# Side-chain swaps in a nanobody against an ACT domain-containing protein

A phenylalanine on a β-strand offers its aromatic ring at this site on the target, an ACT domain-containing protein. Nearby lie a loop bearing glycine and serine, and a helix with a lysine between two glutamates.

Target sequence: MIIKQLSIFLENKSGRLTEVTAVLGKNNINITALSVADTSEYGILRLIVSSPEKAVELLKEAGFSVSLTNVICIVVPHKPGALYKALEIFSKENISIEYMYAFEMNGKASVIMKVTDIDSSISILKKHKLELLKANDVYTI

Starting nanobody (VHH) sequence: QLQLVESGGGLVQAGGSMRLSCAASRNIDGYTMGWHRQAPGKQRELVAKIYGKYAYYADSVKGRFTISRDNTKNTVYLQMNSLKVEDTAVYYCAALDLERFERYWGQGTQVTVSS

A model of the two together, with the target as the first chain:
């Protein structure tokens, strides 16, 4: 249930994102999902990739400041209000969501989430019967 | 809040050597540590950074500068050899927390390389 996300610091230079994708592509690492968050001083590239441990080492060798971040992935039906119902559980159980981003997989919405207490959150969400993806299912897309 | 204090700057002749130190107010394990510099009238630029067993250097300093750290002293060093007049700048220590996406800066130390 714990998924390893790449978190990559970008010094707000043109071409750095392209360089990341080139390193990954040259080494046959697929990108399942990405999100870019910008601040006034830098960017943060968040990636779900097919080989996260290998990707981290390759990117460090290429000079990037990168780490692995533990995240979860919930699956929500492709219906109006489905995400709202899922997020109500987070609110009721006081699970703090630091950020999230989504991608489509197998006709459903898959939502990557960084939560404050990941082990507790997984246990709670399983009791509420929310569908959580296993790490291997996300990496092999 | 993480605080960084640089020391070791000063005046040095071209071809000389100098070592900068950056003392951190707490454990630097888990941070990407680095050195930036700003020459008069120019933008601040990355010089070197260290994270785990890896180090990165700007092309202009490769082979001349070495970044290192001592986690037991919460200190990062920049050894600068074969100094050139164009290395004259204020040197800033930086720490990057990828978990919180926060960057911390020191106050800077002046390095002046005379011909």
């Amino acid at each position: 249930m714990i998924i390893k996300q790449l978190s990559i610091f970008l010094e707000n230079k043109s071409g750095r994102l392209t360089e990341v994708t080139a390193v990954l592509g040259k080494n046959n690492i697929n990108i399942t999902a990405l999100s870019v968050a910008d601040t006034s001083e830098y960017g943060i590239l968040r990636l779900i990739v097919s080989s996260p441990e290998k990707a981290v080492e390759l990117l460090k060798e290429a000079g990037f400041s990168v780490s692995l971040t533990n995240v979860i992935c919930i699956v929500v039906p492709h219906k109006p209000g489905a995400l709202y119902k899922a997020l109500e559980i987070f609110s009721k159980e006081n699970i703090s969501i630091e950020y999230m981003y989504a991608f489509e997989m197998n006709g459903k919405a898959s939502v990557i989430m960084k939560v404050t207490d990941i082990d507790s959150s997984i246990s709670i969400l399983k009791k509420h019967k929310l569908e959580l993806l296993k790490a291997n299912d996300v990496y092999t897309i | 809040q993480l605080q960084l204090v640089e020391s070791g700057g000063g005046l040095v002749q071209a071809g000389g050597s100098m070592r900068l130190s950056c003392a951190a107010s707490r454990n630097i394990d888990g941070y990407t540590m680095g050195w930036h510099r700003q020459a008069p009238g120019k933008q601040r630029e990355l010089v070197a950074k260290i994270y785990g067993k890896y180090a990165y250097y700007a092309d202009s300093v490769k082979g001349r500068f070495t970044i290192s750290r001592d986690n037991t002293k919460n200190t990062v060093y920049l050894q600068m050899n074969s100094l050139k007049v164009e290395d004259t700048a204020v040197y800033y220590c930086a720490a990057l927390d990828l978990e919180r996406f926060e960057r911390y800066w020191g106050q800077g130390t002046q390095v002046t390389v005379s011909s």

Nothing here is measured: structures and binding outcomes alike are computed. Numbering runs sequentially along each chain, not by an antibody scheme.

At the start, the binder's CDR3 loop covers the strands around target Phe9, while CDR2 meets the helix at target Lys60 and the loop at target Gly63 and Ser65. Each mutant carries one swap in the binder and is compared with the baseline, the best design so far.

## 1. F101Q

Is F101Q a neutral swap as far as binding goes?

Prediction: No, it is expected to be detrimental. In CDR3, Phe101 rests against target Ser7 and Ile44, and its backbone hydrogen-bonds to target Tyr42. The mutant cannot be placed reliably, but a polar amide probably covers this patch less well than a ring. Phe101 stays.

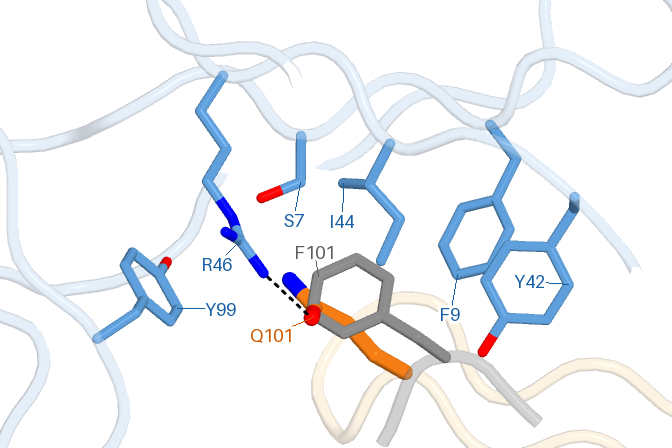
F101Q, with the old side chain in gray, the new one in orange and target residues, including Ser7, Phe9, Tyr42 and Ile44, in blue. The close-ups each come from a single predicted structure, whose polar contacts are dashed; the text goes by what most predictions agree on, which may be fewer bonds.

## 2. L98Q

Does the L98Q mutant retain, exceed or fall short of the baseline's binding?

Prediction: It falls short in the model. Leu98 in CDR3 lies across target Phe9, Ser65, Val66 and Ser67. Glutamine's position is uncertain, though burying its amide here would plausibly cost favorable contacts with water. The swap is dropped.

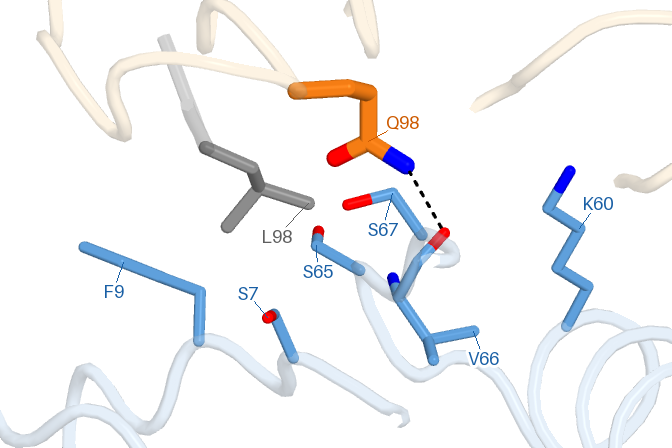
L98Q with target Phe9, Ser65, Val66 and Ser67.

## 3. G52D

If the binder carried G52D, would its binding get stronger?

Prediction: Yes, it is computed to get stronger. Gly52 in CDR2 has no lasting contact, whereas aspartate lies against target Lys60 and forms a salt bridge with it. Binder Tyr51 also gains contact with target Gly63. The attraction apparently outweighs the like charge of nearby target Glu57, and G52D joins the baseline.

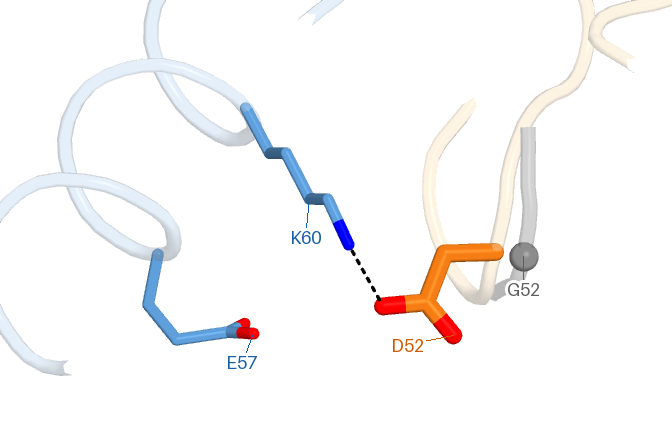
G52D with target Glu57 and Lys60.

## 4. R100Y

Would the R100Y mutant bind more weakly than the baseline, or more strongly?

Prediction: Probably neither; modelled binding is roughly equal. Arg100 in CDR3 makes no consistent contact, and tyrosine only grazes target Glu98, suggesting a peripheral position. Arg100 stays.

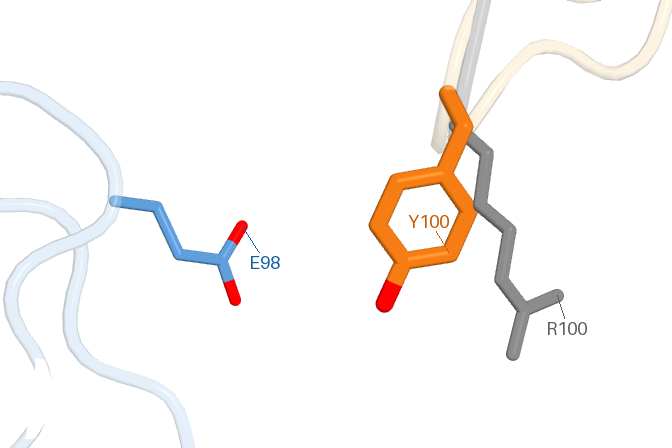
R100Y with target Glu98.

## 5. F101Y

True or false: with F101Y, the binder no longer binds as well as the baseline?

Prediction: True, it is predicted to bind far less well. Phe101 nestles among target Ser7, Ile8, Phe9 and Ile44. Tyrosine adds only a hydroxyl, which may lack room or a hydrogen-bond partner there, although no dependable structure confirms this. Phenylalanine is kept.

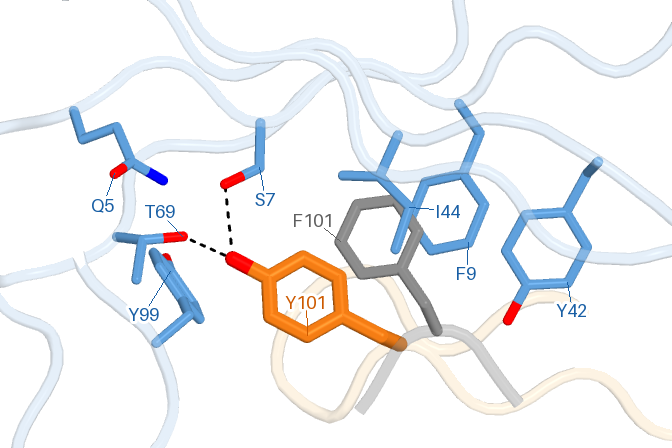
F101Y with target Ser7, Phe9, Tyr42 and Ile44.

## 6. Y56F

True or false: Y56F would cost the binder some of its binding?

Prediction: False; computed binding is retained. Tyr56 in CDR2 just brushes target Gly63, and phenylalanine settles against the same residue. The hydroxyl seems dispensable, but removing it brings no clear gain, so Tyr56 stays.

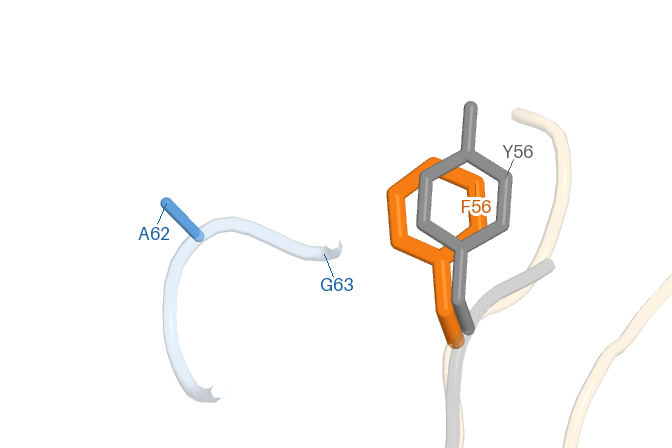
Y56F with target Ala62 and Gly63.

## 7. Y56H

Is Y56H a neutral swap for binding?

Prediction: Yes, about neutral in the model. In place of tyrosine's light touch, histidine hydrogen-bonds to the backbone of target Glu61 and Gly63 and leans on target Ala62 and Gly63. However, binder Lys49 loses its hydrogen bond to target Ser65, and binder Tyr51 loses its bond to the target Lys60 backbone and its contact with Gly63. Gains and losses may cancel, and the baseline stands.

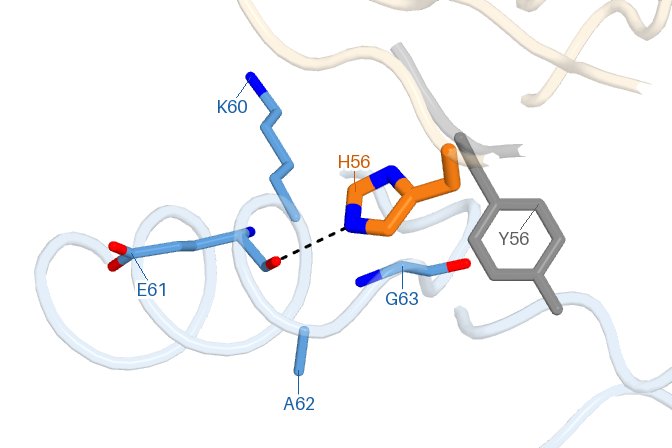
Y56H with target Lys60, Glu61, Ala62 and Gly63.

## 8. L96N

Does the L96N mutant match, exceed or fall short of the baseline?

Prediction: Its expected binding falls short. Leu96 in CDR3 sits against the ring of target Phe9. The mutant has no trustworthy placement, but the polar asparagine is probably a poorer partner for an aromatic face. Leu96 remains.

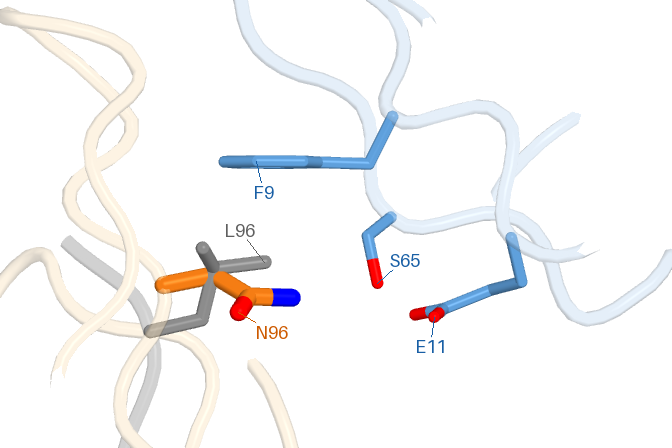
L96N with target Phe9, Glu11 and Ser65.

## 9. Y54H

If the binder carried Y54H, would it bind more strongly?

Prediction: No, modelled binding weakens sharply instead. Tyr54 in CDR2 hydrogen-bonds to target Glu57 and lies along target Lys60 and Glu61. Histidine's contacts are unresolved; its smaller ring may be unable to cover the helix and reach the glutamate together. Tyr54 stays.

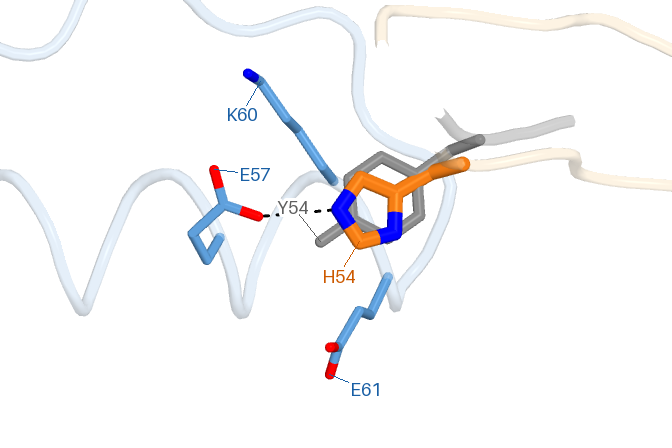
Y54H with target Glu57, Lys60 and Glu61.

## 10. Y51W

Would the Y51W mutant be a weaker or a stronger binder than the baseline?

Prediction: Weaker, most likely, according to the model. Tyr51 in CDR2 touches target Lys60 and Gly63 and hydrogen-bonds to that lysine's backbone. Tryptophan is bulkier and lacks the hydroxyl. Either could matter, and without a reliable structure the cause stays open. Tyr51 is kept.

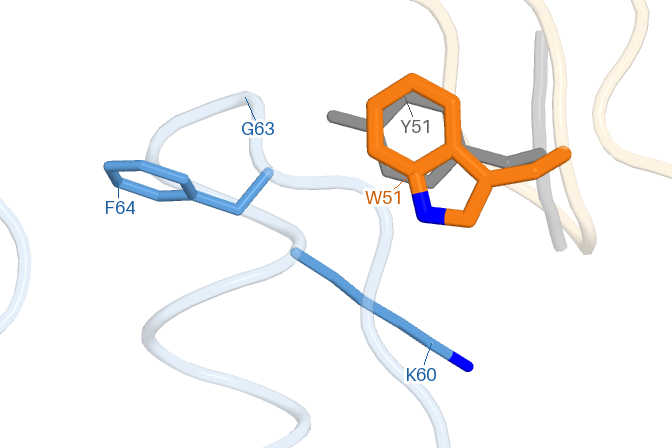
Y51W with target Lys60, Gly63 and Phe64.

## 11. T32E

True or false: with T32E, the binder no longer binds as well as the baseline?

Prediction: False; it is predicted to bind far better. Thr32 in CDR1 scarcely reaches target Ser65, while the longer glutamate presses against it and forms a hydrogen bond. A carboxylate is a good acceptor for a serine hydroxyl, which likely contributes to the gain.

CDR2 adjusts too. Binder Lys49, Tyr54 and Tyr56 gain packing against target Gly63, Glu57 and Ala62, respectively, and binder Asp52 no longer sits near target Glu57. Binder Tyr51 gives up its bond to the target Lys60 backbone and its contact with Gly63. T32E is carried forward.

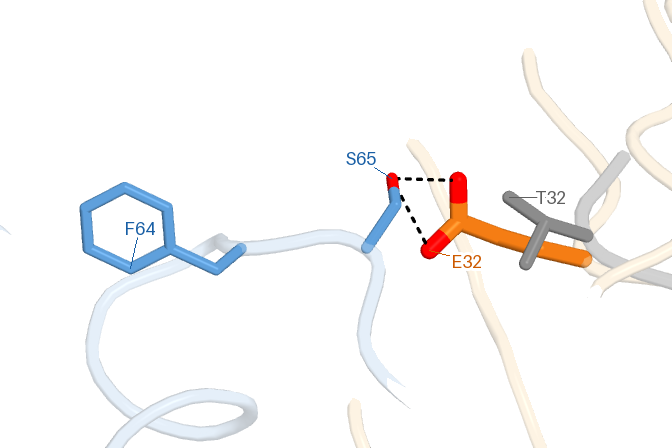
T32E with target Phe64 and Ser65.

## 12. L98M

True or false: L98M would cost the binder some of its binding?

Prediction: False; it gains binding in the model. In this baseline, Leu98 touches target Ser65 and Ser67. Methionine lies against target Ser65 and Val66, keeping the hydrogen bond from its own backbone to Ser67. Its flexible, unbranched chain may follow the strand better.

Elsewhere, binder Asp52 picks up its salt bridge with target Lys60 and binder Tyr54 its bond to target Glu57, while binder Phe101 loses touch with target Tyr42. L98M joins the baseline.

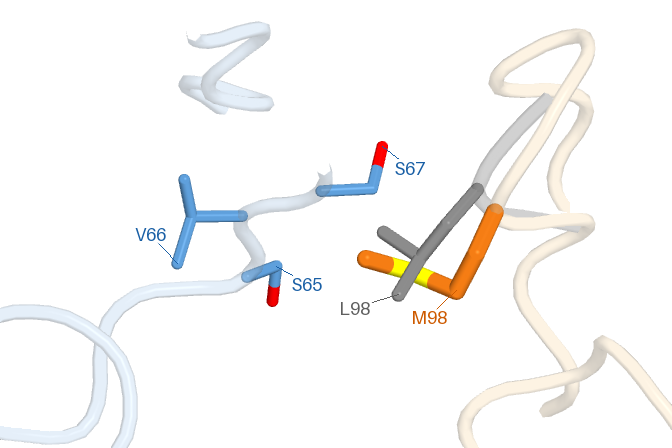
L98M with target Ser65, Val66 and Ser67.

## 13. M98S

Is M98S neutral as far as binding goes?

Prediction: No, it is computed to be highly detrimental. Serine keeps the backbone hydrogen bond to target Ser67 but loses methionine's packing against target Ser65 and Val66. Binder Asp52 also loses its salt bridge, and binder Phe101 its contact with target Ile8. Together with L98Q, this suggests the position needs both size and nonpolar character. Met98 stays.

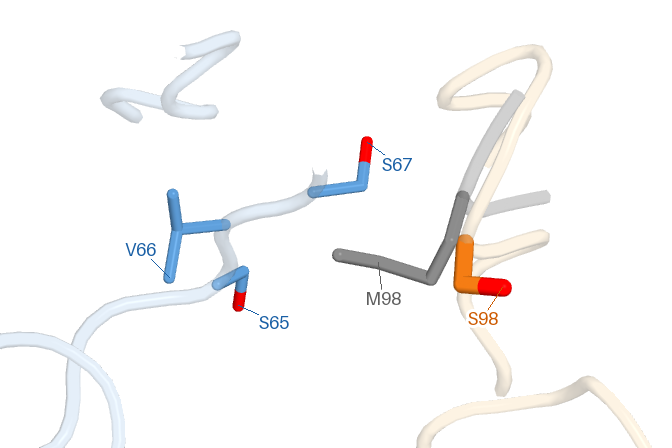
M98S with target Ser65, Val66 and Ser67.

## 14. F101V

Does the F101V mutant retain, exceed or fall short of the baseline's binding?

Prediction: It is expected to fall far short. Valine still touches target Phe9 and Ile44 but no longer reaches target Ser7 or Ile8. The binder's Asp52 salt bridge disappears, as does the contact of binder Met98 with target Ser65. A regained backbone bond to target Tyr42 and packing of binder Arg103 against target Phe9 apparently cannot replace the ring. Phe101 remains.

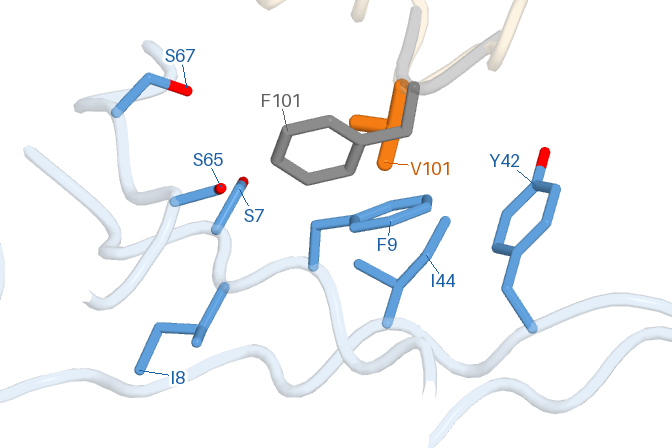
F101V with target Ser7, Ile8, Phe9, Tyr42 and Ile44.

## 15. K49A

If the binder carried K49A, would its binding get stronger?

Prediction: No, predicted binding becomes much weaker. Lys49 in CDR2 rests on target Gly63 and hydrogen-bonds to its backbone and to target Ser65. Alanine keeps none of this, presumably because it is short and has no side-chain donor. Binder Phe101 also slips off target Ile8. Lys49 is kept.

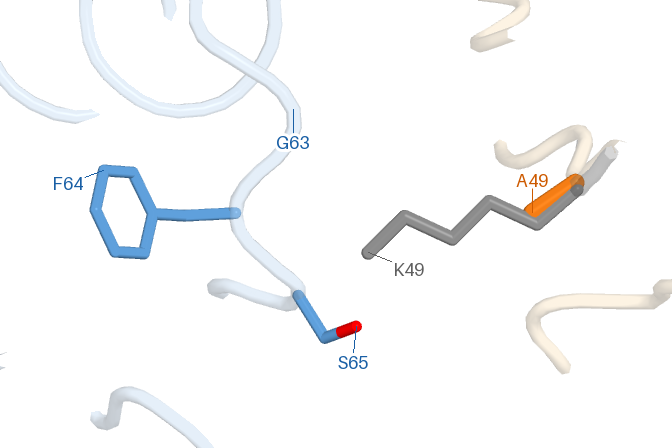
K49A with target Gly63, Phe64 and Ser65.

## 16. Y56F

On the present baseline, would Y56F make binding weaker or stronger?

Prediction: Probably neither; the two are computed to be roughly equal. Both rings lie against target Ala62 and Gly63, so the hydroxyl again appears to add little. Tyr56 stays.

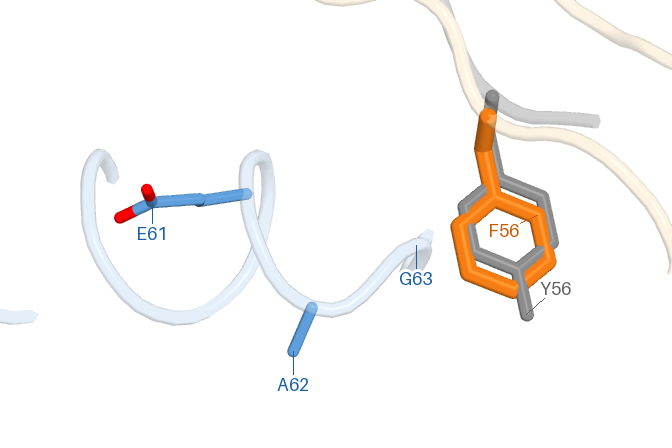
Y56F with target Glu61, Ala62 and Gly63.

## What this target wants from a binder

The best design in the series carries T32E, G52D and L98M. It has a confidently modelled interface and is predicted to bind far better than the start.

Final sequence: QLQLVESGGGLVQAGGSMRLSCAASRNIDGYEMGWHRQAPGKQRELVAKIYDKYAYYADSVKGRFTISRDNTKNTVYLQMNSLKVEDTAVYYCAALDMERFERYWGQGTQVTVSS

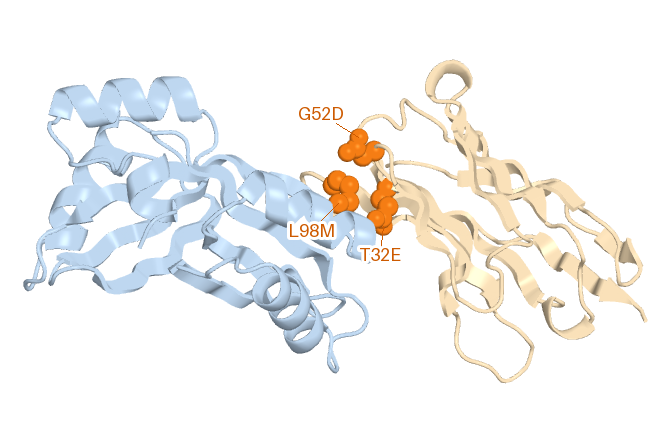
The final complex, with the target in pale blue, the binder in pale orange and the side chains that differ from the start as orange spheres.

Over the target's strands, the predictions favor nonpolar CDR3 side chains: leucine at 96 against target Phe9, methionine at 98 along target Ser65 and Val66, and phenylalanine at 101. They disfavor polar swaps at all three, and at 101 even tyrosine or valine.

At the target's loop and helix, they favor well-matched polar partners: binder Glu32 and Lys49 bonding to target Ser65, binder Asp52 pairing with target Lys60, and tyrosines at 51 and 54 lying on the helix. Binder positions 56 and 100 tolerate the swaps tried, but the predictions argue against alanine at 49, tryptophan at 51 and histidine at 54.